# Mutating a nanobody against UPF0102 protein A2763_04520

The target was UPF0102 protein A2763_04520, from the Parcubacteria group: MRKNVGKGGEDIACQFLERKGYKIVERNYRQKWGEIDIIAEKEGTVRFVEVKTVSRENPSYRPEELIHTTKLRKVARTAALYMEGKQDNREFQIDAVTVVMNEVTRIARCKLFEQVLEDNL

The starting nanobody, numbered sequentially rather than by an antibody scheme, was: QVQLQESGGGLVQPGGSLRLSCAASGTDVSKHFMGWYRQAPGKERELVASITPEGYQLYAESVEGRFTISRDNVKNTLYLQMNSLKPEDTAMYYCRDKDSGSWGQGTQVTVSS

Predicted starting complex, target first:
Amino acid sequence: MRKNVGKGGEDIACQFLERKGYKIVERNYRQKWGEIDIIAEKEGTVRFVEVKTVSRENPSYRPEELIHTTKLRKVARTAALYMEGKQDNREFQIDAVTVVMNEVTRIARCKLFEQVLEDNL
Amino acid sequence: QVQLQESGGGLVQPGGSLRLSCAASGTDVSKHFMGWYRQAPGKERELVASITPEGYQLYAESVEGRFTISRDNVKNTLYLQMNSLKPEDTAMYYCRDKDSGSWGQGTQVTVSS
């Protein structure tokens, strides 16, 4: 059941991203040194997207507070190795999507956070 | 072979309601990521609503609160209930099985006084 919620959340995130002009390249990239939920392209840049899914809306939390900087730095390291391995010279950035799934209504709500690893890194 | 047949479109006044149906064969709507898309003249096809196999739903902001996606797993049919219709909802509506990549032929919805 928990695994199905996570899969559903990533599927929803991909649909949401496509509406935002993202072209999905690959999902669930996994290597010994790291994992990336979604790899996409938009506006000539490569987008490495971390998806955070929660299965109920919590009024005391803002969705962006669910995105953890330590995890994002690991994603950024993995993204850099991905670009190097593909010999891809395009600019890339780390984005995040929060997916809040209401358990009662079964309605999902998504929020996109672009370039979440900004200057104070 | 996946086949999707939409029906239920038509002409309706602003504020009215329609229910679109998508009868599926060669696929199982309860196990696939299903969606409704629409295309107005001169515009690109856009997602309106989608439903995962687990039943989670995503809506376009422009239709949230007015449209409801659902399915009948016995009839193997996907639905779109459209309430409080507006002229900007005028479009050809398409059913899609996202997992197979298949599209239906579409059904026209026209909202006009």
């Amino acid at each position: 059941m928990r695994k199905n919620v996570g899969k559903g959340g990533e599927d929803i995130a991909c649909q949401f991203l496509e509406r935002k002009g993202y072209k999905i390249v690959e999902r669930n990239y996994r290597q010994k040194w790291g994992e990336i939920d979604i790899i996409a392209e938009k506006e000539g840049t490569v987008r490495f997207v971390e998806v955070k899914t929660v299965s109920r809306e919590n009024p005391s939390y803002r969705p962006e507070e669910l995105i953890h900087t330590t995890k994002l730095r690991k994603v950024a390291r993995t993204a850099a190795l991905y670009m190097e391995g593909k010999q891809d010279n395009r600019e890339f950035q780390i984005d995040a999507v929060t997916v809040v799934m209401n358990e009662v209504t079964r309605i999902a709500r998504c929020k996109l956070f672009e370039q979440v690893l900004e200057d104070n890194l | 072979q996946v086949q999707l047949q939409e029906s239920g479109g038509g002409l309706v006044q602003p504020g009215g309601s329609l229910r679109l149906s998508c009868a599926a064969s060669g696929t199982d709507v309860s196990k696939h990521f299903m969606g409704w898309y629409r295309q107005a003249p001169g515009k690109e096809r856009e997602l309106v609503a989608s439903i995962t196999p687990e039943g989670y739903q995503l809506y376009a902001e422009s239709v949230e609160g007015r449209f409801t996606i659902s399915r009948d797993n016995v009839k193997n049919t996907l639905y779109l209930q459209m309430n409080s219709l507006k002229p900007e909802d005028t479009a050809m509506y398409y059913c899609r099985d996202k997992d197979s990549g298949s599209w239906g032929q579409g059904t026209q919805v026209t909202v006009s006084s």

All structures and binding outcomes here are computer predictions, not measurements.

## Threonine 52 to alanine and tyrosine 56 to asparagine

The predicted affinity of the mutant combining threonine 52 to alanine with tyrosine 56 to asparagine came out far behind that of the starting design. In the binder's CDR2 loop, Thr52 had rested against the target's Ile12, and Tyr56 against its Met101 and Arg106. With both side chains shortened, the nanobody could not be placed reliably, and neither mutation could be blamed alone.

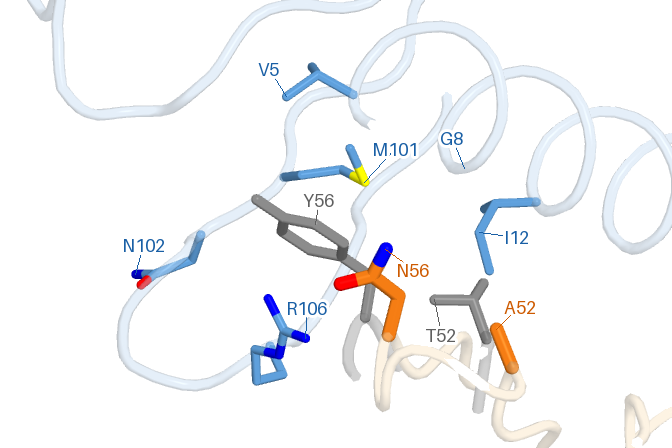
Threonine 52 to alanine and tyrosine 56 to asparagine, with old side chains in gray, new ones in orange, and target residues including Ile12, Met101 and Arg106 in blue. In every panel, a dashed line is a polar contact in that particular model; some don't hold up in repeat predictions, and the text doesn't count them.

## Glycine 55 to tryptophan

Carrying glycine 55 to tryptophan, the binder was essentially unchanged in predicted binding. Glycine had only grazed the target's Arg106, and the much larger tryptophan did no more. The position appeared to tolerate bulk without profiting from it, and glycine stayed.

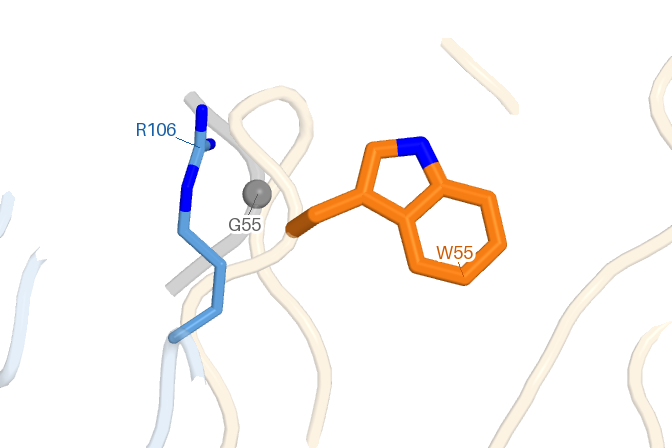
Glycine 55 to tryptophan, beside the target's Arg106.

## Tyrosine 56 to serine

Judged against the starting design, the tyrosine 56 to serine mutant had a far looser predicted hold. The ring that had lain against the target's Met101 and Arg106 was gone, and no dependable binding arrangement emerged. Serine was probably too small to cover those long side chains.

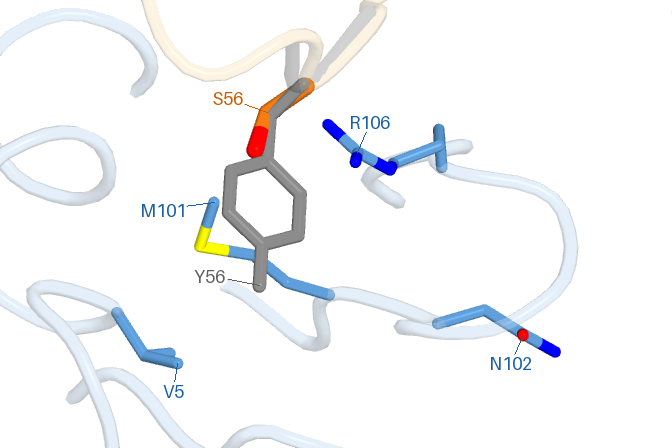
Tyrosine 56 to serine, near the target's Met101, Asn102 and Arg106.

## Threonine 52 to isoleucine and tyrosine 59 to alanine

Together, threonine 52 to isoleucine and tyrosine 59 to alanine made for a worse predicted binder than the starting design. Ile52 kept the contact with the target's Ile12 and also reached Gly8. Ala59 lost tyrosine's packing against the target's Ile107, although the binder's Gln57 now touched that residue. Losing the ring may have outweighed the additions, but the mutations were not tested separately.

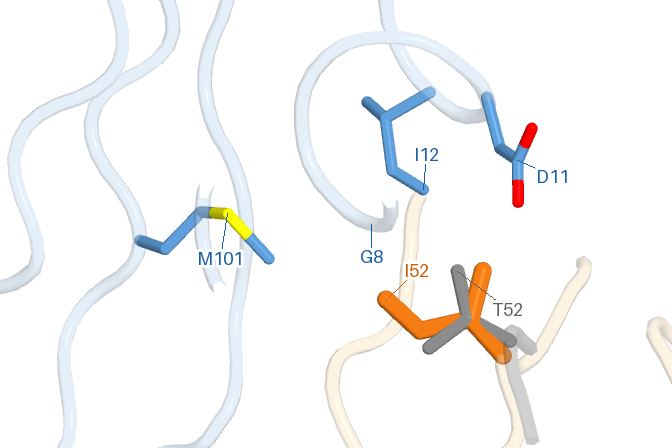
Threonine 52 to isoleucine, among the target's Gly8, Asp11, Ile12 and Met101.

## Tyrosine 56 to glutamine

With tyrosine 56 to glutamine, computed affinity fell far behind that of the starting design. As with serine, the binder's placement became uncertain. Glutamine is longer, but its flexible, polar side chain apparently could not replace a flat ring against the target's Met101 and Arg106.

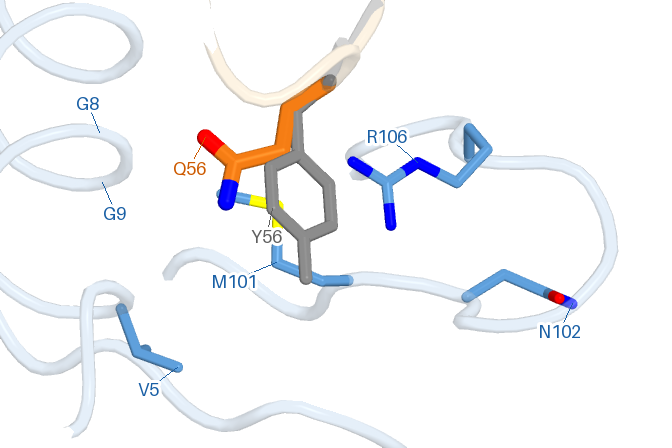
Tyrosine 56 to glutamine, with target residues including Val5, Met101 and Arg106.

## Phenylalanine 33 to leucine

Carrying phenylalanine 33 to leucine, the nanobody improved on the starting design in predicted binding. This CDR1 residue lay against Asp11 and Gln15 on a target helix both before and after, so the contacts did not explain the gain. The smaller leucine may simply have fitted there more comfortably. This mutant became the best design so far.

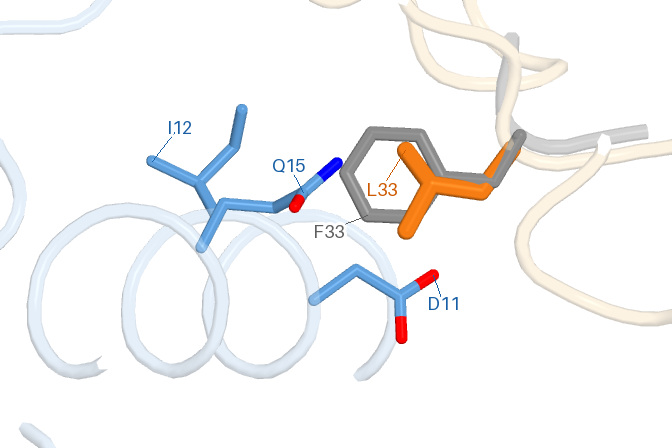
Phenylalanine 33 to leucine, beside the target's Asp11, Ile12 and Gln15.

## Leucine 58 to valine

Judged against the best design so far, the leucine 58 to valine mutant's modelled hold was about as firm. Leu58, in CDR2, had touched the target's Ile12, Gln15 and Phe16, whereas valine reached only Ile12. The binder's Ala60 also lost contact with the target's Arg19. These losses carried surprisingly little cost, but leucine was retained.

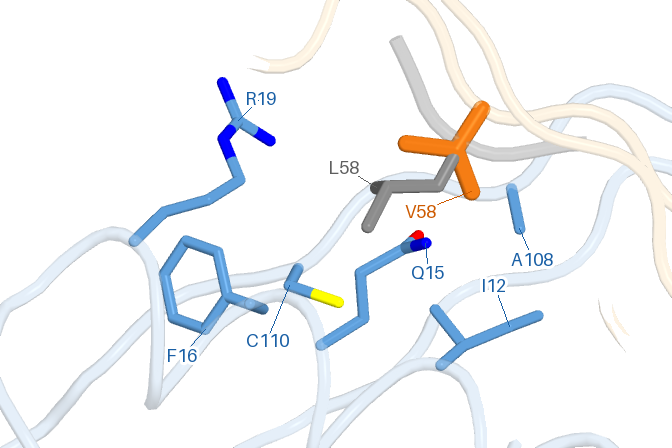
Leucine 58 to valine, with target residues including Ile12, Gln15, Phe16 and Arg19.

## Leucine 58 to isoleucine

Leucine 58 to isoleucine made for a far worse predicted binder than the best design so far. Isoleucine kept the target's Ile12 but let go of Gln15 and Phe16. Valine had lost the same contacts harmlessly, and both residues branch next to the backbone, so neither the contacts nor branching alone accounted for the drop.

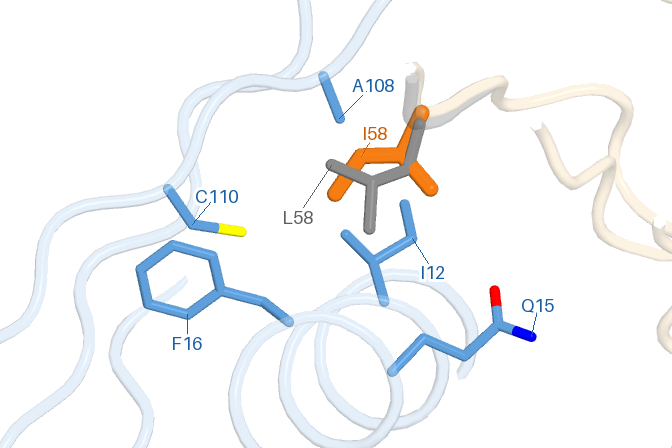
Leucine 58 to isoleucine, near the target's Ile12, Gln15 and Phe16.

## Tyrosine 56 to asparagine

Set against the best design so far, the tyrosine 56 to asparagine mutant came out behind in predicted affinity. This time, with Thr52 intact and Leu33 present, the binder still docked. Asn56 touched the target's Ile12 and Met101 and formed a hydrogen bond to Arg106. That bond apparently did not make up for the ring's lost packing along the arginine.

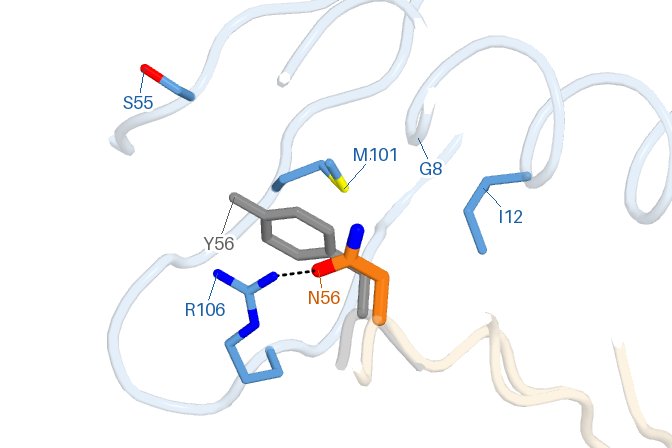
Tyrosine 56 to asparagine, near the target's Ile12, Met101 and Arg106.

## Leucine 33 to tryptophan and tyrosine 59 to leucine

Carrying leucine 33 to tryptophan and tyrosine 59 to leucine, the nanobody was severely impaired in predicted binding relative to the best design so far. Trp33 added the target's Ile12 to the contacts with Asp11 and Gln15, while Leu59 gave up Ile107 and only brushed Arg19. The binder's Leu58 and Ala60 also parted from the target's Phe16 and Arg19, respectively. The interface may have shifted, through either mutation or both.

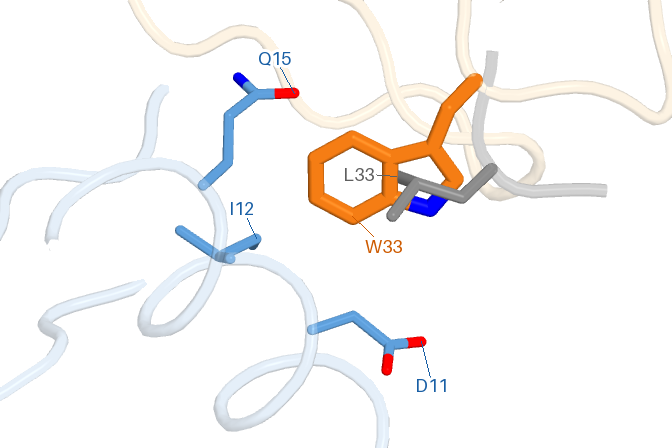
Leucine 33 to tryptophan, beside the target's Asp11, Ile12 and Gln15.

## Glutamine 57 to alanine and lysine 98 to asparagine

With glutamine 57 to alanine and lysine 98 to asparagine, the predicted hold was firmer than that of the best design so far. Ala57 preserved the hydrogen bonds to Arg106 and Ala108 on a target strand, which ran from backbone to backbone and needed no glutamine side chain. In CDR3, Lys98's salt bridge to the target's Glu18 disappeared, leaving Asn98 in faint contact with Gln15.

The contacts offered no clear reason for the gain, and neither mutation could be credited alone. Both were carried forward.

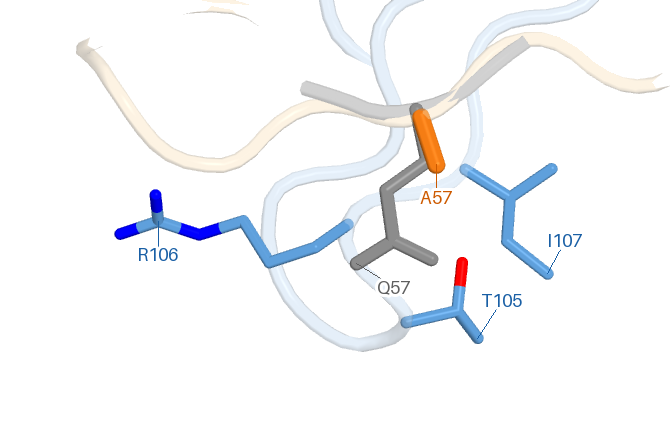
Glutamine 57 to alanine, alongside the target's Thr105, Arg106 and Ile107.

## Leucine 58 to phenylalanine

Leucine 58 to phenylalanine made for a better predicted binder than the best design so far. The ring kept leucine's contacts with the target's Ile12, Gln15 and Phe16 and extended to Cys110, probably filling the largely hydrophobic space between helix and strand more completely. Elsewhere, the binder's Tyr56 gained a hydrogen bond to the target's Arg106, while the binder's Tyr37 lost one to the target's Gln15. Phe58 was kept.

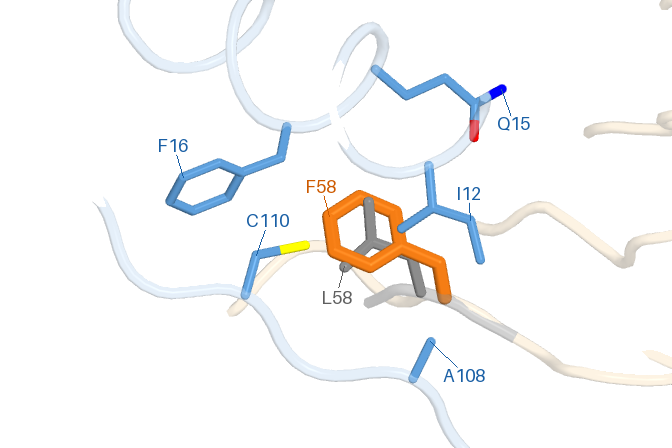
Leucine 58 to phenylalanine, among the target's Ile12, Gln15, Phe16, Ala108 and Cys110.

## Serine 50 to arginine

The computed affinity of the serine 50 to arginine mutant came out far behind that of the best design so far. Ser50, in CDR2, had formed a hydrogen bond to the target's Gln15, and with arginine there was no trustworthy model of the complex. A long, charged side chain probably could not fit where a small hydroxyl had.

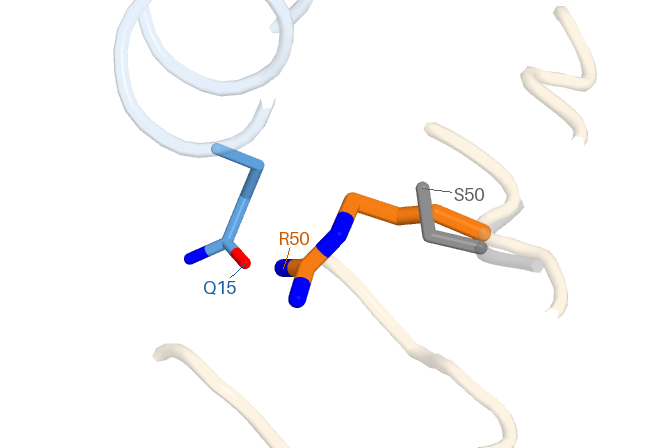
Serine 50 to arginine, beside the target's Gln15.

## Tyrosine 56 to tryptophan

Carrying tyrosine 56 to tryptophan, the binder roughly matched the best design so far in predicted binding. Tryptophan still covered the target's Met101 and Arg106 and added Asn102 and Glu103, but lost the hydrogen bond to Arg106. This supported the idea that a broad aromatic face mattered most here. Tyrosine remained in place.

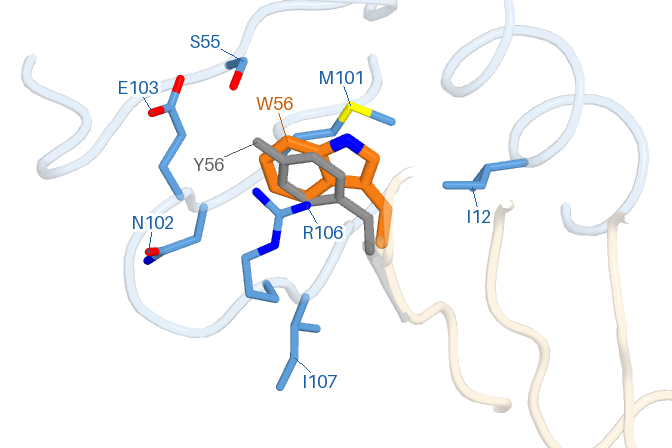
Tyrosine 56 to tryptophan, near the target's Met101, Asn102, Glu103 and Arg106.

## Serine 50 to aspartate and tyrosine 56 to arginine

Judged against the best design so far, the mutant pairing serine 50 to aspartate with tyrosine 56 to arginine had a far looser modelled hold. Charged residues replaced both the serine bonded to the target's Gln15 and the ring lying on its Met101 and Arg106. The nanobody found no convincing position, and either mutation could have been responsible.

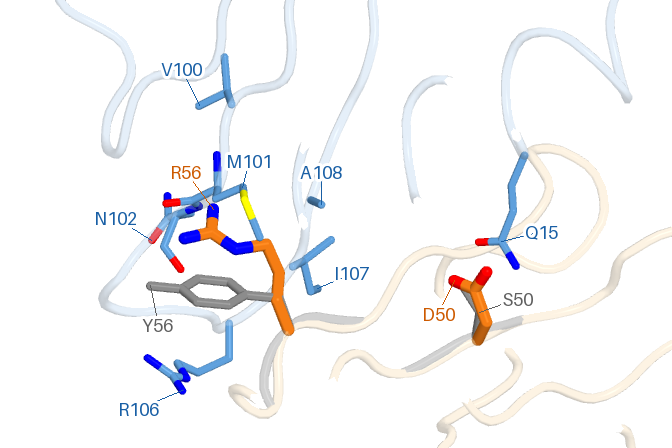
Serine 50 to aspartate and tyrosine 56 to arginine, overlaid on the earlier design's pose, near the target's Gln15, Met101 and Arg106.

## Phenylalanine 58 to methionine

Phenylalanine 58 to methionine made for a worse predicted binder than the best design so far. Methionine touched the target's Ile12, Gln15 and Phe16 but missed Cys110. The binder also lost Glu46's salt bridge and Leu47's backbone hydrogen bond to the target's Arg19, along with Tyr59's packing against the target's Ile107. The rigid ring may have helped seat the wider interface, and it stayed.

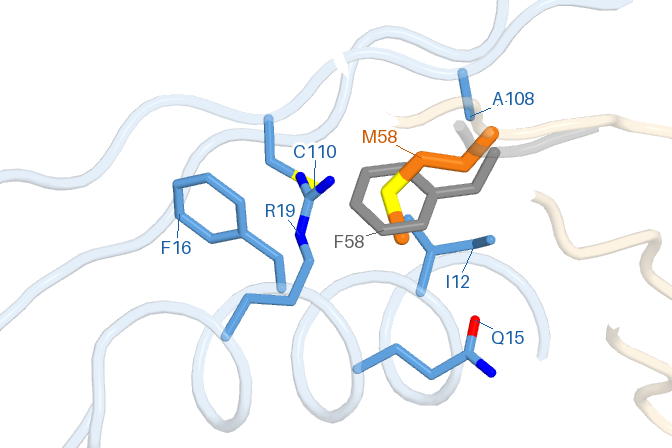
Phenylalanine 58 to methionine, with target residues including Ile12, Phe16, Arg19 and Cys110.

## The final design

The best design overall combined phenylalanine 33 to leucine, glutamine 57 to alanine, leucine 58 to phenylalanine and lysine 98 to asparagine. It was predicted to bind far better than the starting nanobody, with a confidently modelled interface.

Its sequence was: QVQLQESGGGLVQPGGSLRLSCAASGTDVSKHLMGWYRQAPGKERELVASITPEGYAFYAESVEGRFTISRDNVKNTLYLQMNSLKPEDTAMYYCRDNDSGSWGQGTQVTVSS

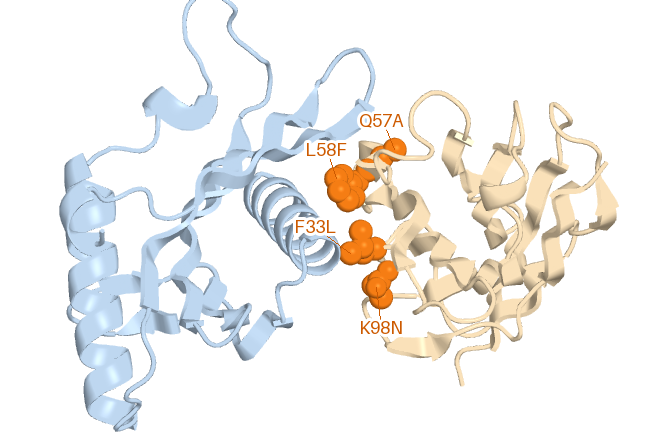
The final complex, with the target in pale blue, the binder in pale orange and the side chains that differ from the start as orange spheres.

## What this target wants from a binder

The predictions favored an interface carried by CDR2, spanning the target's helix and strand. At binder position 56, they favored tyrosine or tryptophan against the target's Met101 and Arg106. At 58, phenylalanine did best, reaching from the target's Ile12 and Phe16 to Cys110. Alanine sufficed at 57, where the backbone did the bonding, and a small serine suited 50, facing the target's Gln15.

Around that core, the favored design had leucine at 33 and asparagine at 98, the latter tested only alongside Ala57. It kept Thr52 and Tyr59 against the target's Ile12 and Ile107, and framework residues Glu46 and Glu64 in salt bridges with the target's Arg19 and Arg109.

The predictions argued against serine, asparagine or glutamine at binder position 56, arginine at 50, and isoleucine or methionine at 58. Tryptophan at 33, aspartate at 50, arginine at 56 and replacements of Thr52 or Tyr59 also looked risky, though only double mutants tested them.